Binding a bacterial CBS domain protein with a minibinder

The target was a bacterial CBS domain-containing protein, possibly represented here by only one of its domains. Its site centered on an exposed strand and the loop leading into it, flanked by another strand and by helices bearing charged side chains.

Target sequence: MTIQSIAIKDYMSASLVMFTPEMEIMKAIQVLVKNCISAAPVINERGDLVGLLSEKECMKVAINAGYHEQHGGQVLDYMTAEVITVEADNTIIDMAKLFLKIGPRHYPVMEDNRLVGQMSRRDVLRALVDINKR

Starting minibinder, 67 residues: MIFRRIGDDEARVTIPLEDGSFELISVRSGYVYIDDDGRVDVEYDDPRTRRRVRKRARDRATLEIIR

Predicted complex (target, then binder):
Amino acid sequence: MTIQSIAIKDYMSASLVMFTPEMEIMKAIQVLVKNCISAAPVINERGDLVGLLSEKECMKVAINAGYHEQHGGQVLDYMTAEVITVEADNTIIDMAKLFLKIGPRHYPVMEDNRLVGQMSRRDVLRALVDINKR
Amino acid sequence: MIFRRIGDDEARVTIPLEDGSFELISVRSGYVYIDDDGRVDVEYDDPRTRRRVRKRARDRATLEIIR
């Protein structure tokens, strides 16, 4: 078995926190901080992936609070709608190539147009460790 | 009391959390139990942790069976 044959669905997280577009932004930030996660997908009431809220997007909230004394808003107001996703059958090597680029720390994993998990750099490294233990 | 064994099917369980967020769990191997109060008890294999995980929702959850 080589890293080229290992699918990301075998190493991804099958459990993830998600937000709705209507959720209050400060509550979403509290969730990210409390759970020590850097990003979460945003899912509408139909179950569609409509965005991503990350620590990066949340920096805009901090700036707004500092300069404009605005502390409110919804996840929709700050999330990015340009979500790069990967497929559950993509390989660990595909993910390694993607993570070498400047970009998100986590990627939502899709299967048949449905969110099924998420993938991080550590998940790729765990796959490397497993191969070396053989 | 409703018992769902997913067998060869995949399930997505969406659990509302007290803070207004949700937890999504993709169940590829395991069980989903829903009681009369709408509480969900899910048991699944987590690829990241490589552990059999059991999780109980405090509030109503949503279940979708994927065929």

All structures and outcomes described here were computational predictions, not laboratory measurements.

In the starting model, binder F22, L24 and S26 formed backbone hydrogen bonds with target M18, L16 and A14, respectively, pairing the proteins strand to strand. Each step mutated the parent sequence, meaning the best design up to that point.

1. S21->E/L24->F/R50->L was strongly disfavored by the calculation, which found no reliable binding mode. Binder S21 had rested against target F19, M23 and V31, L24 against target M18, and R50 had formed a salt bridge with target D130. A charge in a nonpolar patch, a bulky ring on the pairing strand and the loss of an ion pair were all plausible liabilities.

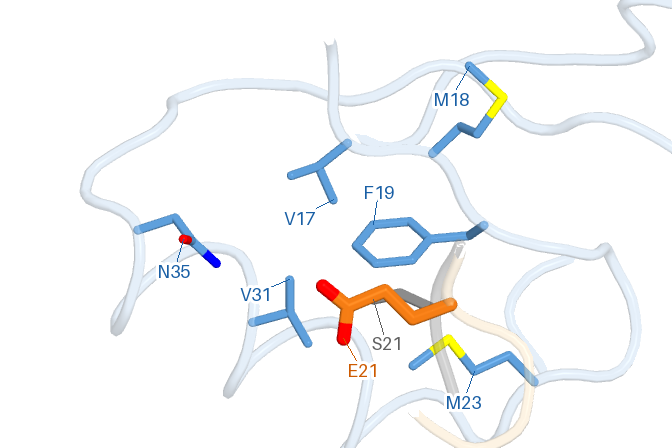
S21->E near target F19, M23 and V31, with the old side chain gray, the new one orange and target residues blue. In every panel, a dashed line is a polar contact in that particular model; the text counts only contacts that most of the models share.

2. With D19->V/G20->I/E64->D, predicted binding was much weaker and the placement became uncertain. Binder D19 had touched target V31, G20 had grazed target M23, and E64 had paired with target R114. Isoleucine may have strained a backbone suited to glycine, while the shorter aspartate may have fallen short of the arginine.

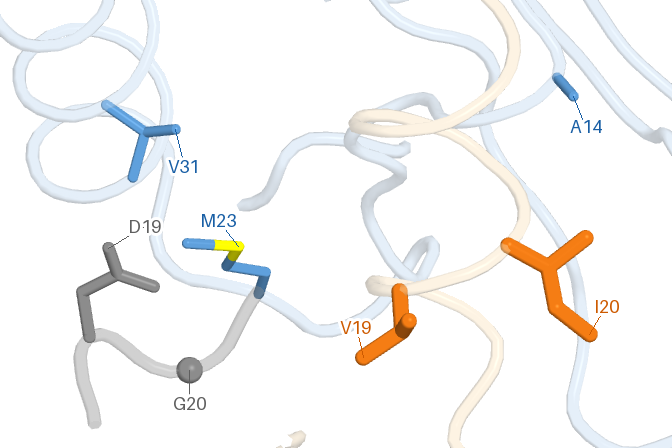
D19->V and G20->I, superimposed on the parent's pose, with target A14, M23 and V31.

3. I25->R/R28->S scored far below the parent sequence, with no dependable model of the complex. Binder I25 had only brushed target A14 and S15, whereas R28 had formed a salt bridge with target E111. Serine could not replace that charge, and arginine at 25 may have disturbed the binder's own packing.

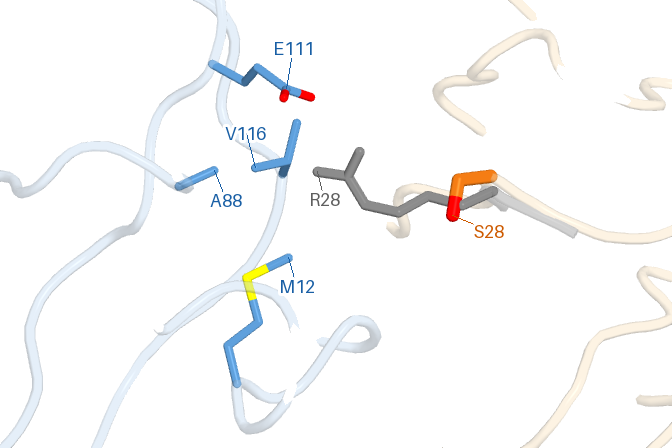
R28->S, superimposed on the parent's pose, with target M12, A88, E111 and V116.

4. G20->L/E64->L was expected to reduce affinity sharply, and the binder had no well-defined position. Leucine added bulk where binder G20 had approached target M23 and removed the acid facing target R114. Because the same positions had changed in step 2, their separate effects remained unknown.

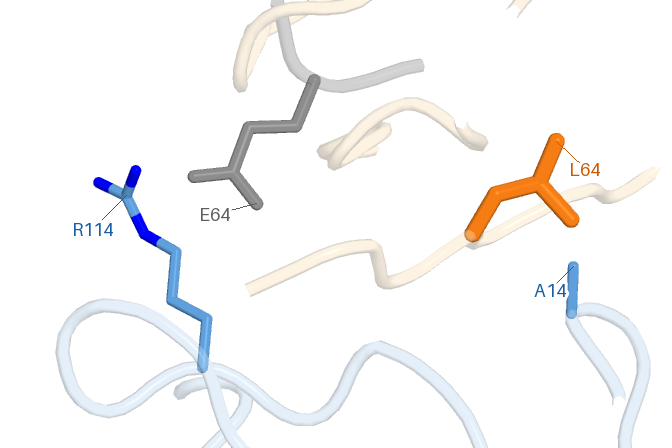
E64->L, superimposed on the parent's pose, with target A14 and R114.

5. The F22->T/L24->V variant was predicted to bind far worse and could not be docked with confidence. Both original binder side chains had covered target M18, and F22 had also reached target T20. The smaller, beta-branched replacements suited a strand but probably covered too little of this surface.

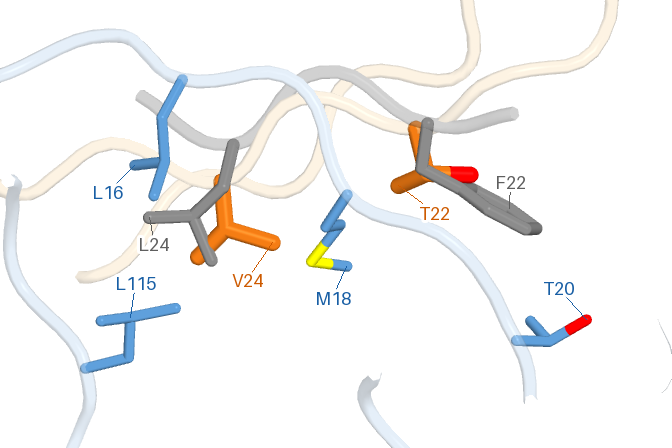
L24->V and F22->T, superimposed on the parent's pose, with target L16, M18, T20 and L115.

6. G7->R was favored by the calculation and entered the parent sequence. Neither residue at this binder loop position made lasting contact with the target. Elsewhere, binder E10 gained packing against target V116, R12 a hydrogen bond to the backbone of target G47, and R50 one to target Y11. The benefit was presumably indirect, perhaps arising from a less flexible loop.

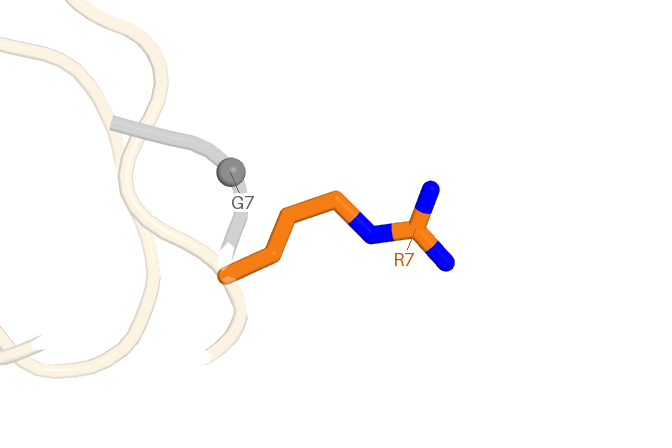
G7->R, with no target residue near enough to be drawn.

7. For E10->V/R48->A/I66->V, predicted binding was much stronger, and all three mutations were carried forward. Binder E10 had lain near the like-charged target E111, which valine only skimmed. Alanine at 48 gave up a salt bridge with target D123 but shed the like-charge approach to target R126, while keeping backbone hydrogen bonds to target M12 and R126 and packing on S13. Binder V66 retained contact with target R114 but not D112.

Binder Y44 and D46 also gained contacts with target S15 and A14, respectively. Relief of electrostatic repulsion was a reasonable explanation, although no single mutation could be credited.

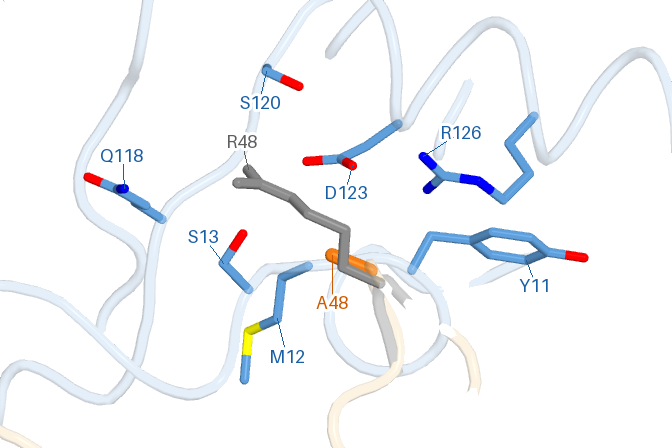
R48->A among target M12, S13, D123 and R126.

8. E23->H/S26->L/R28->L scored far below the parent sequence and left the binding mode unresolved. Binder E23 had hydrogen bonded to target S15, S26 to the backbones of target A14 and V116, and R28 had paired with target E111. The leucines offered neither a hydroxyl nor a charge, suggesting that this stretch depended on specific polar partners.

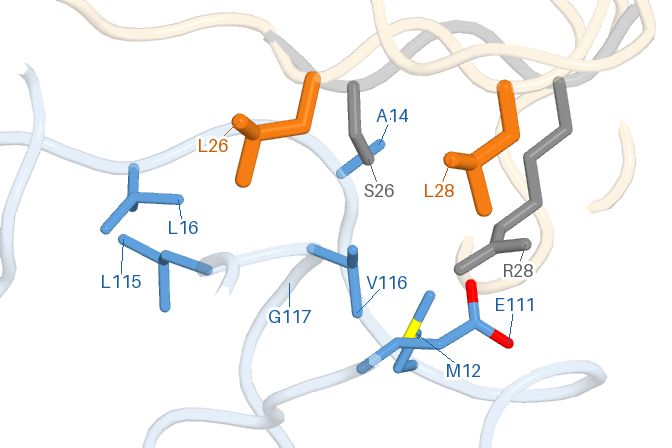
S26->L and R28->L near target A14, E111 and V116.

9. The calculation heavily disfavored R12->Y/A48->V/R67->N. Tyrosine at binder position 12 still lay against target R114 and V116 but lost the arginine's hydrogen bonds to the backbones of target G47 and L115. Valine at 48 touched target S13 and R126 but lost the backbone bonds to target M12 and R126, possibly because its branching displaced the loop. Binder N67 lost a marginal contact with target D112. Packing alone apparently could not replace the hydrogen bonds.

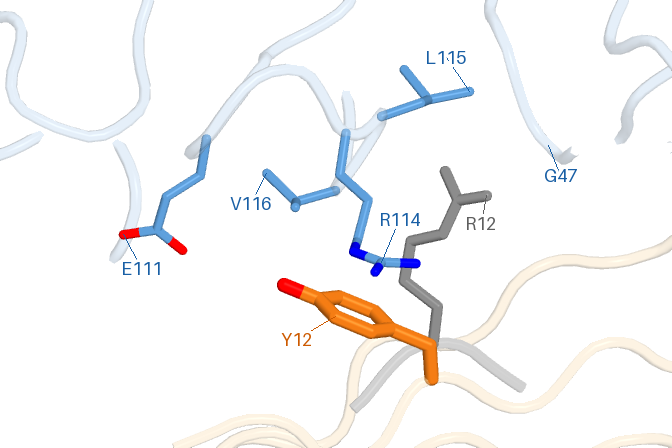
R12->Y beside target G47, R114, L115 and V116.

10. F22->T/R28->A/V42->P was predicted to bind much worse, with no trustworthy arrangement of the partners. It removed the binder's ring from target M18 and T20 and its salt bridge with target E111. Binder V42 had made no persistent target contact, but proline lacks an amide hydrogen and may have disrupted that strand.

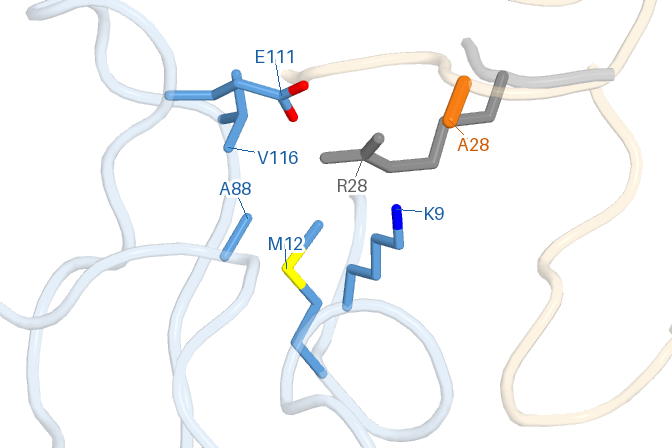
R28->A, superimposed on the parent's pose, with target K9, E111 and V116.

11. A large drop in affinity was expected from S21->I/L24->I/R50->W, whose docking was again uncertain. Binder S21 had fitted against target F19, M23 and V31, and L24 against target L16, M18 and L115. Branched replacements may have fitted poorly despite their nonpolar character. Tryptophan at 50 removed the positive charge near target R126 and K133, but also the partner for target D130.

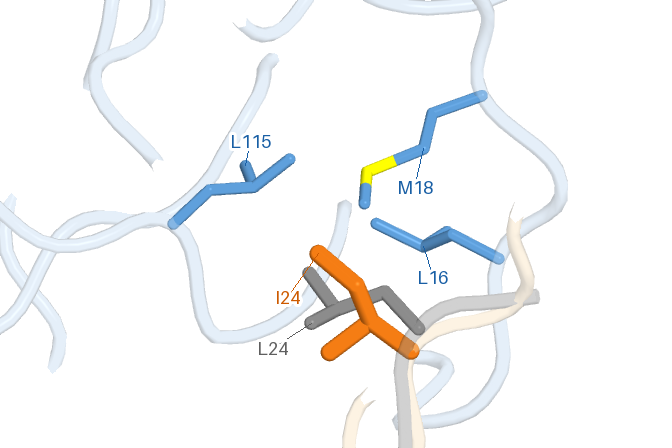
L24->I with target L16, M18 and L115.

12. V10->I/A48->R/V66->I scored below the parent sequence. Binder I10 packed against target E111, and I66 regained target D112. Binder R48 recovered its salt bridge with target D123, but again approached the positive R126 and lacked the backbone bond to it. Binder T14 and F22 lost packing on target M18, and Y44 on target S15. As in step 7, the salt bridge seemed not to repay its costs, though the mutations were not separated.

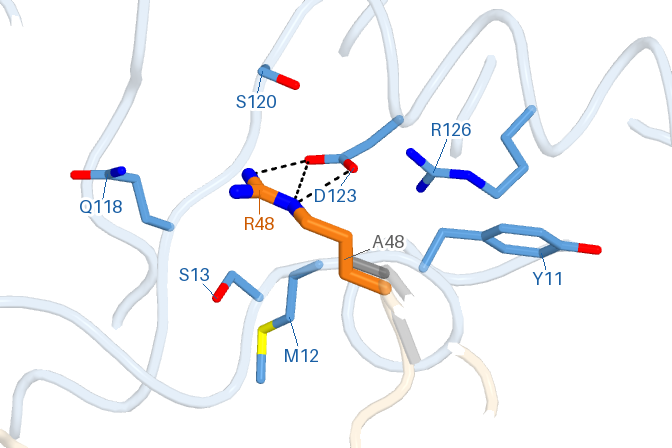
A48->R among target M12, S13, D123 and R126.

13. T14->V left predicted binding essentially unchanged and was not retained. Valine, similar in shape to threonine, lay against target M18 just as binder T14 had, so the hydroxyl appeared dispensable. Added contacts from binder L24 and V66 brought no evident advantage.

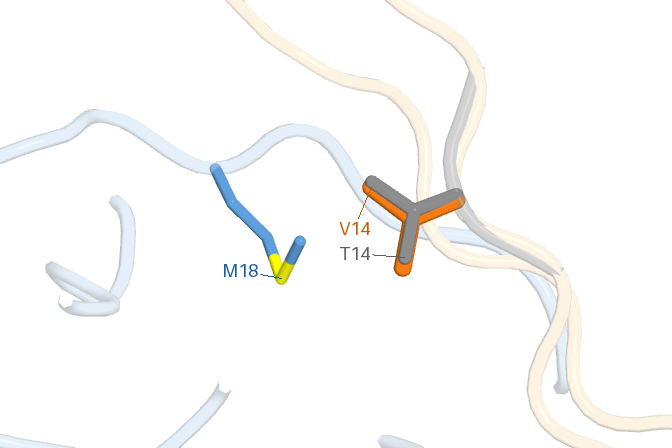
T14->V beside target M18.

14. Predicted binding was weaker for V10->T/F22->A/A48->G. Binder T10 gained a hydrogen bond to target E111, but A22 no longer reached target T20, and G48 lost packing on target S13. The backbone bonds at 22 and 48 survived, suggesting that side-chain coverage or loop rigidity also mattered.

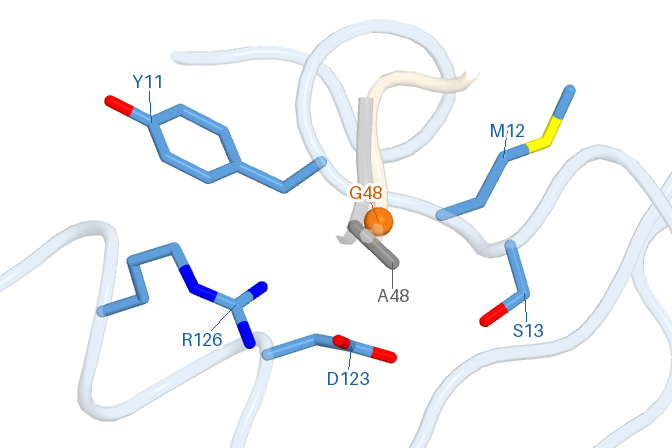
A48->G near target M12, S13 and R126.

15. F22->N was disfavored by the calculation. Asparagine kept the backbone bond and packing with target M18 but lost target T20, while binder R50 lost packing on target R126. This lone mutation supported a preference for a large nonpolar side chain at 22, consistent with the threonine and alanine variants.

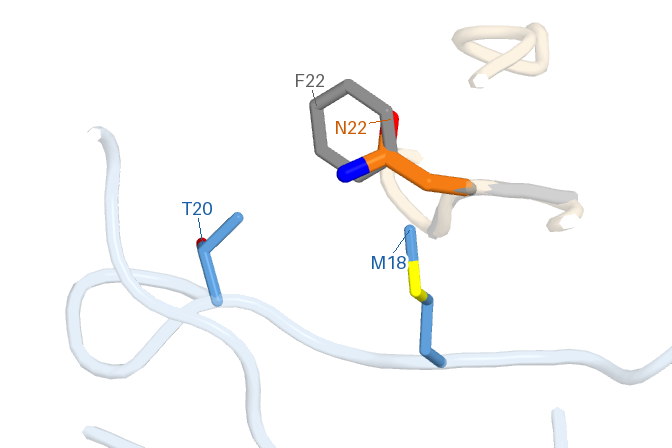
F22->N with target M18 and T20.

16. I25->V was expected to reduce affinity. Both binder side chains made only glancing contact with target A14 and S15, so the contacts did not explain the result. The extra carbon of isoleucine may have supported the binder's fold.

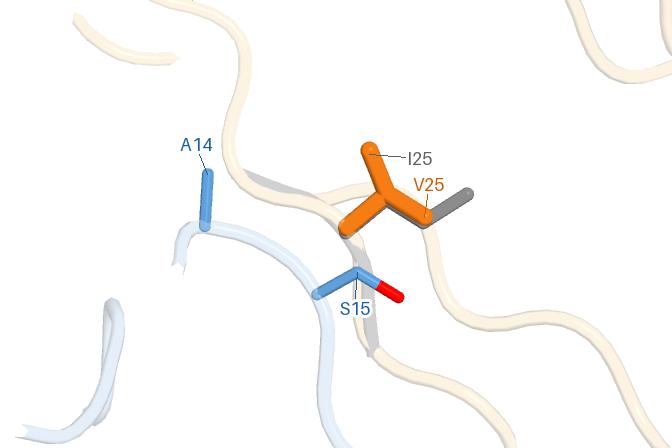
I25->V near target A14 and S15.

17. The D9->E/D59->S variant was predicted to bind better and became the parent sequence. Neither binder loop position engaged the target steadily, before or after mutation. Binder R67 gained a salt bridge with target E111, while T14 lost packing on target M18. Any effect was probably indirect and could not be assigned to either mutation.

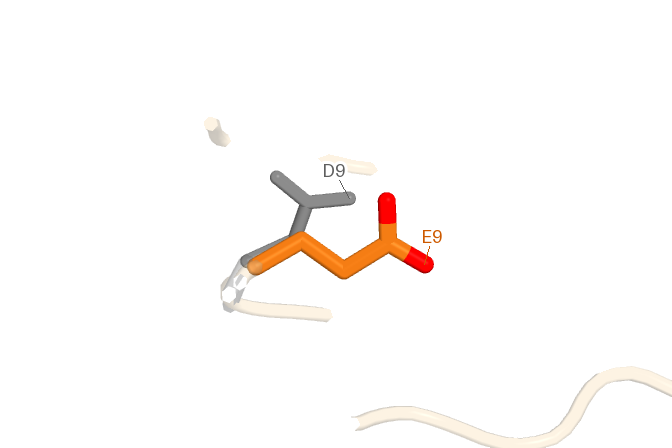
D9->E, with no target residue within drawing distance.

The best design combined G7->R/D9->E/E10->V/R48->A/D59->S/I66->V. It scored far above the starting minibinder, and its interface was modelled with confidence.

Final sequence: MIFRRIRDEVARVTIPLEDGSFELISVRSGYVYIDDDGRVDVEYDDPATRRRVRKRARSRATLEIVR

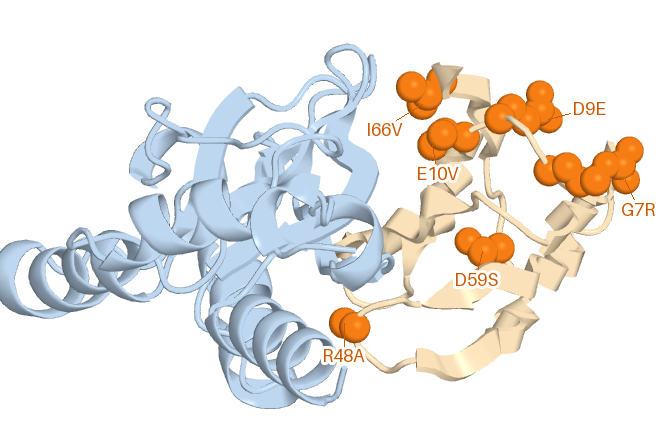
The final complex, with the target pale blue, the binder pale orange and side chains differing from the start as orange spheres.

The predictions favored a binder strand paired with target A14, L16 and M18, carrying a small polar residue at 26, leucine at 24, phenylalanine at 22 and isoleucine at 25. The favored designs kept binder R12 for the backbones of target G47 and L115, R28 for target E111, R50 for target D130 and E64 for target R114. They also combined alanine at binder position 48, whose backbone engaged target M12 and R126, with valine at 10 in place of an acid near target E111.

Disfavored variants shrank the side chains covering target M18, enlarged binder G20 or S21, removed those anchoring charged side chains, or put a larger residue at 48. Most of these preferences rested on combined mutations, and only those at binder positions 22 and 25 were tested in isolation.